# Shaping a nanobody against a cyclophilin-like domain

The target is a cyclophilin-like domain-containing protein from Furfurilactobacillus, possibly just one domain of it. The site spans several strands and their neighbouring loops, mixing aromatic, aliphatic, polar and charged side chains.

Target sequence: MIGNVSLQTCKQGYEFELIENNLSESFYHLLPVFIDLYVGQDTRYWGYLPRKLNIENLPKIVMPPRRGLYYVPSLQTVTIYYRDAISEPANDLYLLGRPKKNLETLAQQANDIVIRAEFKF

The binder is a 122-residue nanobody (VHH) that starts as: QVQLVETGGGLVQAGGSLRLSCAASGNISRIVRIGWYRQAPGKQRELVAAIYKRGNISYADSVQGRFTISRDNAKNAVYLQMNSLTPEDTAVYFCNAGIPDRGSPPDAVLYWGQGTQVTVSS

Predicted structure:
Amino acid sequence: MIGNVSLQTCKQGYEFELIENNLSESFYHLLPVFIDLYVGQDTRYWGYLPRKLNIENLPKIVMPPRRGLYYVPSLQTVTIYYRDAISEPANDLYLLGRPKKNLETLAQQANDIVIRAEFKF
Amino acid sequence: QVQLVETGGGLVQAGGSLRLSCAASGNISRIVRIGWYRQAPGKQRELVAAIYKRGNISYADSVQGRFTISRDNAKNAVYLQMNSLTPEDTAVYFCNAGIPDRGSPPDAVLYWGQGTQVTVSS
Repeated sequence: MIGNVSLQTCKQGYEFELIENNLSESFYHLLPVFIDLYVGQDTRYWGYLPRKLNIENLPKIVMPPRRGLYYVPSLQTVTIYYRDAISEPANDLYLLGRPKKNLETLAQQANDIVIRAEFKF
Repeated sequence: QVQLVETGGGLVQAGGSLRLSCAASGNISRIVRIGWYRQAPGKQRELVAAIYKRGNISYADSVQGRFTISRDNAKNAVYLQMNSLTPEDTAVYFCNAGIPDRGSPPDAVLYWGQGTQVTVSS
């Protein structure tokens, strides 16, 4: 079974199914971790990670990102697209995983938040 | 704009200590991460230690337990106390600050100091 990660707010968790690779493995080794998320447009949240993740031999996303969880090595950040980025180009993004359920309640928060990322089996 | 000025680098014997300082000025209220990177000759720049807006701290595995990052909010300064230094710690150390940029990806702008050389002799 591919492992899952939950991004927990004070009210609920947002689950992502991670792609089985070295990137997700290095991300698992951080868990659990608190992440301060900042709003990016009306499509995403982003936040710094405490350590670099392993992107060896992995492809960048080259088209506008769909809803999902991504790593940005140039900033050492994680990014959650809760809406598809129709008009935005991909910029240094590596795919970590896809949401298991819709992310509408995350979209509704519209403010910077703190989440706890944790393993969910 | 943010200006970052590092001081405190130098030559030190293995097993010794140094304390680096980073003074921040300009639009510093928007900083959400501040800390230290280092770059050894022929290597990529790596994060050494950071303090985040909420006050939490992170360290690279290679320096955990030997280095301590701290800040003085009254002086807008961040410090890196480096103990038990080894020659592998030889690098240029850069102060770095991240500020959110809501416009387009990437979502943050990084500001860098000029760097201060740390050389650990055996």

All structures and binding effects described here come from computation rather than measurement. Residues are numbered sequentially along each chain, not by an antibody scheme. Each step makes one change to the template, meaning the best binder design so far.

## CDR1 and the target's tyrosines

Does Val32→Tyr make this nanobody a better binder? No, it is predicted to be a far worse one. In the template, binder Val32 rests against target Tyr38 and Tyr48. With tyrosine there, no reliable binding arrangement emerges. A plausible reading is that the space beside these rings suits a compact hydrophobic group and cannot take another ring.

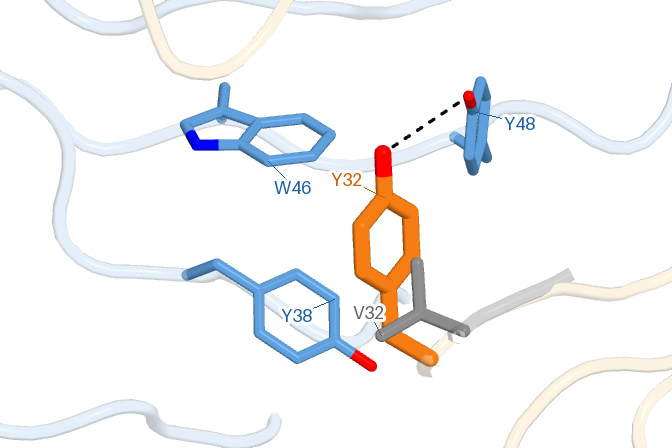
Val32→Tyr near target Tyr38, Trp46 and Tyr48, with the old side chain in gray, the new one in orange and target residues in blue. The close-ups each come from a single predicted structure, whose polar contacts are dashed; the text follows the consensus of the predictions, so the two can differ.

Should Arg33→Leu be considered a gain-of-binding change? No, it is expected to lose a great deal of binding. Binder Arg33 lies against target Tyr48, whereas the leucine variant cannot be placed on the target with confidence. Leucine could in principle cover an aromatic ring, so this position may need a longer side chain or a polar tip.

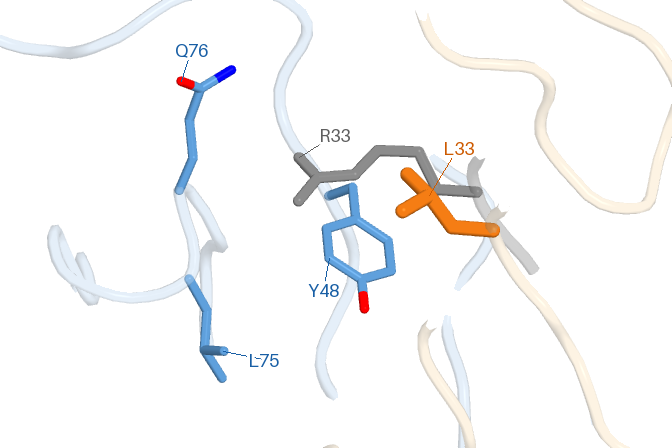
Arg33→Leu, with target Tyr48, Leu75 and Gln76.

## CDR3 beside target Arg44 and Trp46

Is Asp107→Gly affinity-enhancing, affinity-reducing or affinity-neutral? It is predicted to be strongly affinity-reducing. Binder Asp107 sits against target Arg44 and Trp46 and forms a salt bridge with the arginine. Glycine has no side chain to do either job, and the variant's position becomes uncertain. Extra flexibility in the loop may add to the cost.

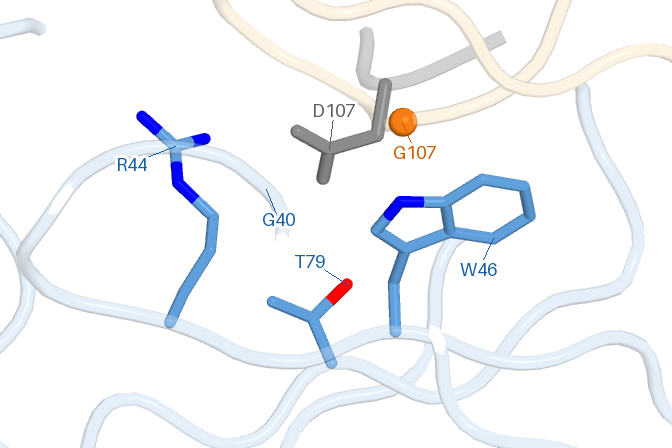
Asp107→Gly, with target Gly40, Arg44, Trp46 and Thr79.

If we make Asp107→Trp, do we lose affinity? Yes, computed affinity falls steeply. A large ring might stack on target Arg44 or Trp46, but it cannot reproduce the aspartate's salt bridge, and no convincing complex forms. Added surface appears to be a poor substitute for a small, charged group.

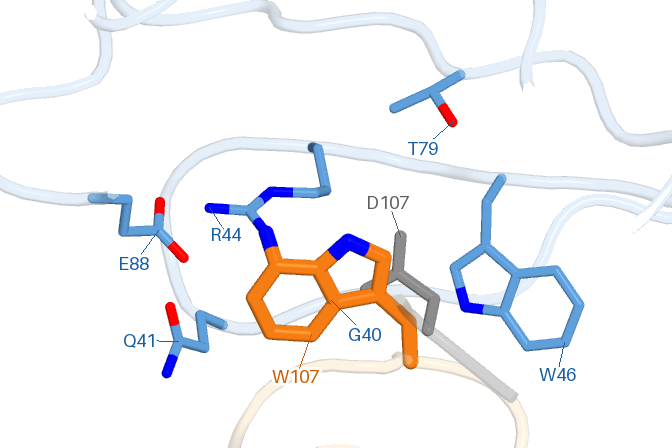
Asp107→Trp, with target residues including Gln41, Arg44, Trp46 and Glu88.

Would swapping in Asp107→Tyr be an upgrade for binding? No, it is modelled as a major downgrade. Tyrosine offers a hydrogen-bonding hydroxyl but no negative charge for target Arg44, and the binding geometry is again unresolved. Glycine, tryptophan and tyrosine all fare badly, which points to their shared loss of the carboxylate. The template keeps Asp107.

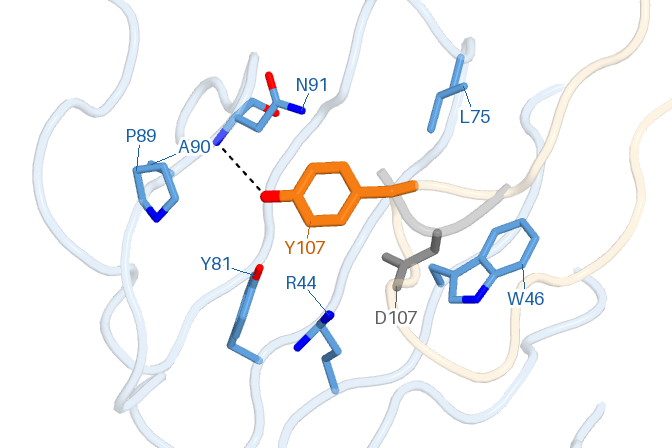
Asp107→Tyr, with target residues including Arg44, Trp46, Leu75 and Tyr81.

## CDR1 and CDR2 around target Tyr48 and Asp36

What is the binding outcome of Tyr52→Lys? A large reduction is predicted. Binder Tyr52 leans on target Tyr48 and hydrogen-bonds to the backbone of target Leu49. The lysine variant finds no dependable fit, perhaps because a flexible, charged chain supplies neither the flat ring nor its precisely held hydroxyl.

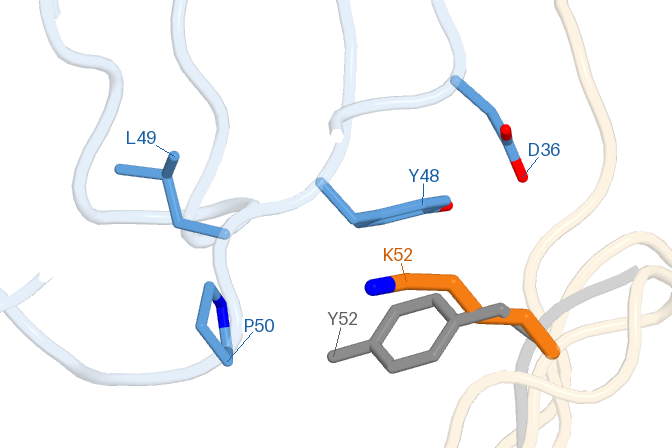
Tyr52→Lys laid onto the template's pose, with target Asp36, Tyr48, Leu49 and Pro50.

Does Arg54→Tyr give us a better binder? No, the prediction is a worse one. Binder Arg54 contacts target Asp36 and Val114 and makes a salt bridge with the aspartate. The tyrosine variant has no well-defined placement. Losing the charge pair is the likely cost, though the setback is smaller than those at binder position 107.

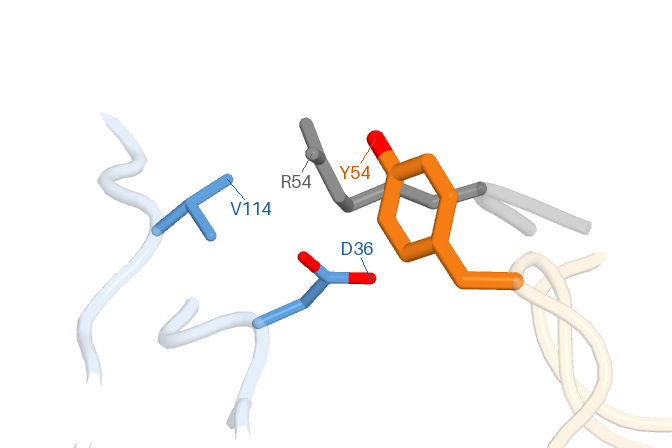
Arg54→Tyr, with target Asp36 and Val114.

Should Arg33→Glu count as a gain-of-binding change? Yes, it gains predicted binding, and Glu33 enters the template. The glutamate lies against target Tyr48, just as the arginine does. Over in CDR3, binder Pro105 trades its packing against target Arg44 for target Ala90, and binder Ala108 loses contact with target Leu75.

These contacts do not clearly explain the gain. Taken with the leucine result, it suggests that position 33 suits a polar-tipped side chain, with glutamate's charge or shorter reach fitting better than arginine's.

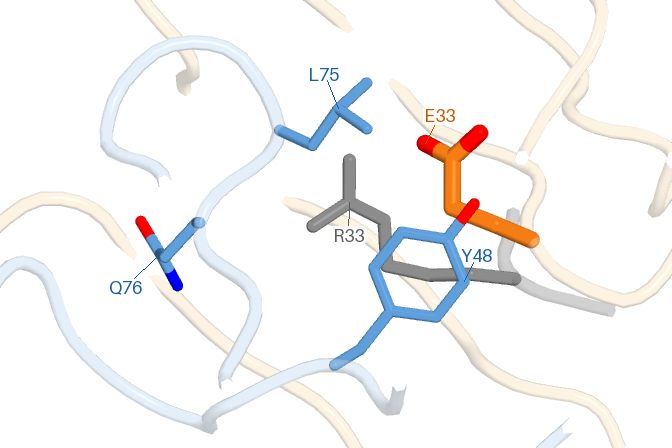
Arg33→Glu, with target Tyr48, Leu75 and Gln76.

Does Tyr52→Phe enhance affinity, reduce it or leave it alone? It sharply reduces modelled affinity. Binder Tyr52 still rests on target Tyr48, yet keeping only its ring leaves the complex ill-defined. The hydroxyl therefore seems important. Its hydrogen bond to the target Leu49 backbone could be the reason, but that bond, seen in the starting design, is not evident in the current template.

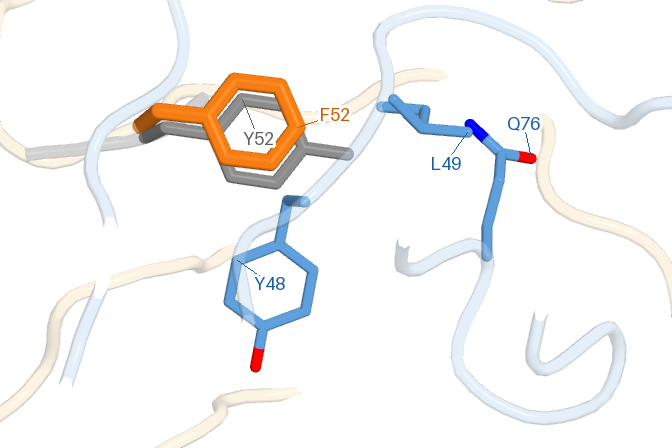
Tyr52→Phe, with target Tyr48, Leu49 and Gln76.

## CDR3 near target Gln41, Ala90 and Asn91

If we make Gly103→Ser, do we lose affinity? Yes, affinity is expected to fall. Binder Gly103 only grazes target Gln41 in this template, while serine makes a backbone hydrogen bond to it. The contacts thus do not account for the loss. The loop may prefer a backbone shape that glycine adopts more easily.

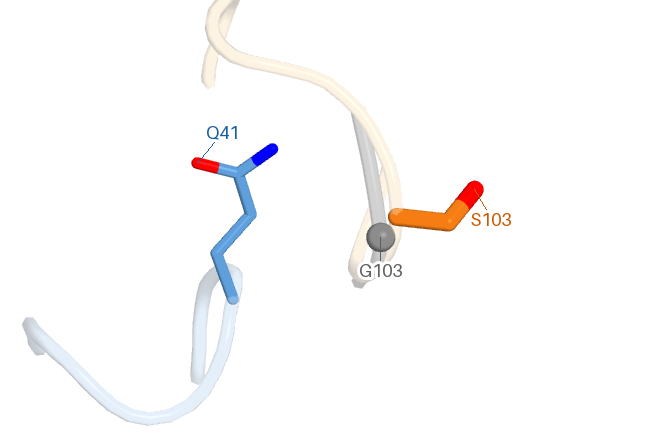
Gly103→Ser, with target Gln41.

Suppose we swap in Pro106→Tyr: is that an upgrade for binding? Yes, a large predicted upgrade, and Tyr106 joins Glu33 in the template. Binder Pro106 merely brushes target Ala90 and Asn91, whereas tyrosine settles against Ala90 and makes a backbone hydrogen bond to Asn91. Binder Pro105 also gains a backbone hydrogen bond to target Arg44, while a bond between the backbones of binder Arg102 and target Gln41 disappears.

Replacing proline frees the backbone as well as adding a broad side chain. Either effect could help CDR3 seat against this target loop, and this step does not separate them.

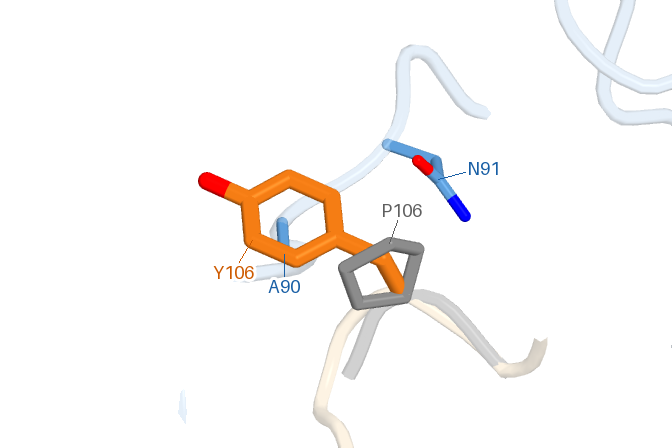
Pro106→Tyr, with target Ala90 and Asn91.

## Along CDR2 and CDR3

What happens to binding with Ser58→Phe? It is computed to drop severely. Binder Ser58, in CDR2, tucks against target Pro50 and hydrogen-bonds to that residue's backbone and to target Gln76. With phenylalanine, no trustworthy arrangement appears. The ring cannot replace the hydroxyl's bonding and probably crowds a tight, polar spot.

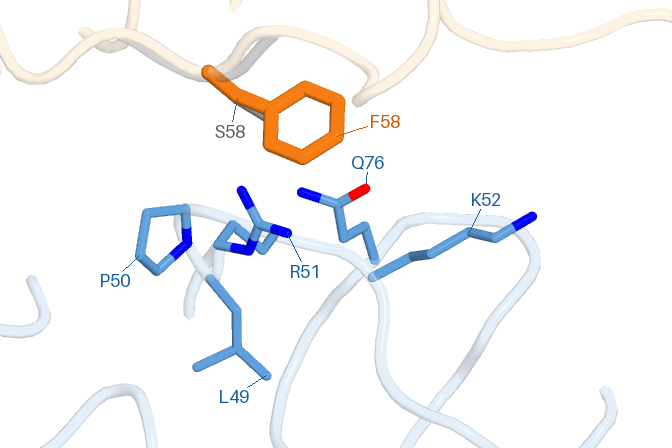
Ser58→Phe laid onto the template's pose, with target residues including Pro50, Arg51 and Gln76.

Does Lys53→Glu improve the binder? No, its predicted binding is far weaker. Binder Lys53, in CDR2, makes only glancing contact with target Tyr38, yet the glutamate variant cannot be positioned reliably. So light a contact does not explain the result. One possibility is that a negative charge is unwelcome beside the pairing of binder Arg54 with target Asp36.

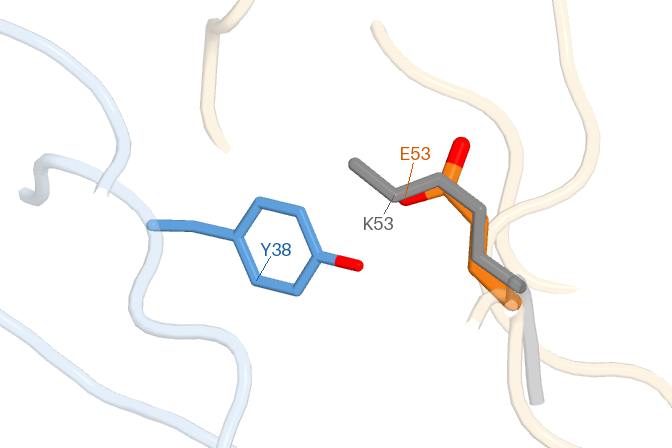
Lys53→Glu laid onto the template's pose, with target Tyr38.

Should Gly103→Pro be considered a gain of binding? No, it brings a heavy loss in modelled binding. In the current template, binder Gly103 in CDR3 makes a backbone hydrogen bond to target Gln41, and the proline variant has no clear seat on the target. Proline restricts the backbone and lacks an amide hydrogen. Since serine also does worse here, glycine's freedom of shape probably matters.

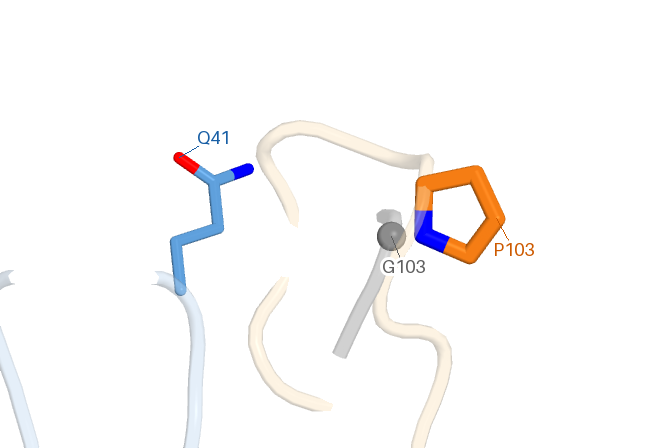
Gly103→Pro, with target Gln41.

Is Asn56→Gln affinity-enhancing, affinity-reducing or neutral? It is predicted to be affinity-enhancing, and the template takes on Gln56. Binder Asn56, in CDR2, has no consistent contact with the target, while glutamine, one methylene longer, just reaches target Phe34 and Asp36. Binder Tyr52 also regains its hydrogen bond to the target Leu49 backbone. Glutamine's own contacts are faint, so the benefit may come from a subtle reseating of CDR2.

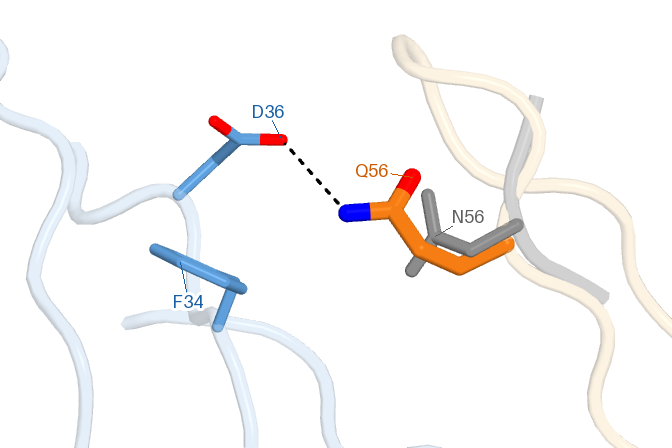
Asn56→Gln, with target Phe34 and Asp36.

If we make Pro105→Asp, does affinity suffer? Yes, expected affinity falls a long way. Binder Pro105, in CDR3, nestles against target Gln41 and Ala90 and makes a backbone hydrogen bond to target Arg44. Despite that nearby positive charge, aspartate yields no credible bound arrangement. Proline's rigidity and nonpolar ring may be what holds this stretch in place.

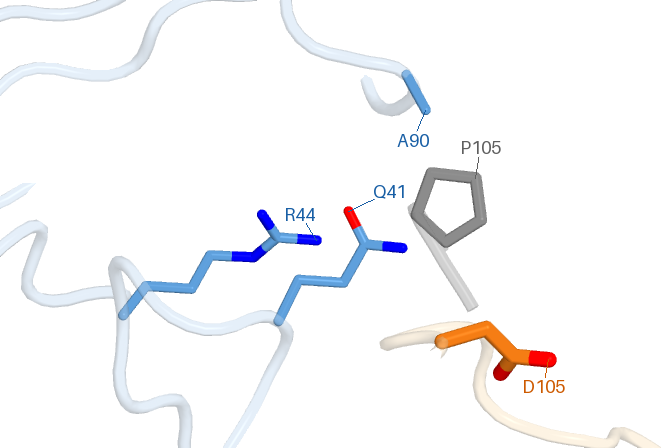
Pro105→Asp laid onto the template's pose, with target Gln41, Arg44 and Ala90.

## The whole interface

The best design overall carries Arg33→Glu, Pro106→Tyr and Asn56→Gln. It is predicted to bind far better than the starting nanobody, and its interface is modelled with confidence.

Final sequence: QVQLVETGGGLVQAGGSLRLSCAASGNISRIVEIGWYRQAPGKQRELVAAIYKRGQISYADSVQGRFTISRDNAKNAVYLQMNSLTPEDTAVYFCNAGIPDRGSPYDAVLYWGQGTQVTVSS

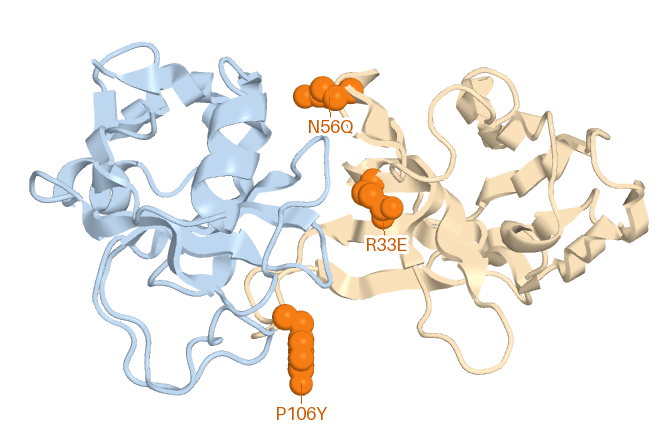
The final complex, with the target in pale blue, the binder in pale orange and the side chains that differ from the start as orange spheres.

The predictions favor a binder that covers target Tyr38, Trp46 and Tyr48 and pairs with the charges around them. Against the tyrosines, they favor a compact valine at binder position 32, glutamate at 33 and tyrosine, complete with its hydroxyl, at 52. Binder Asp107 should stay acidic for target Arg44, and binder Arg54 basic for target Asp36. Binder Asp61 also pairs with target Arg51, and binder Pro100, Ala108 and Leu110 add nonpolar contact, though no step tests these positions.

Elsewhere in CDR2, the predictions favor lysine at 53, glutamine at 56 and a small, hydrogen-bonding serine at 58. In CDR3, they favor glycine at 103, proline at 105 and tyrosine at 106, where the largest single gain arises beside target Ala90 and Asn91.

They argue against bulky rings at binder positions 32, 58 and 107, leucine at 33, acidic side chains at 53 and 105, and giving up the salt bridge at 54 or 107. Proline has to be judged position by position: it does well at 105, does badly at 103 and is better replaced by tyrosine at 106.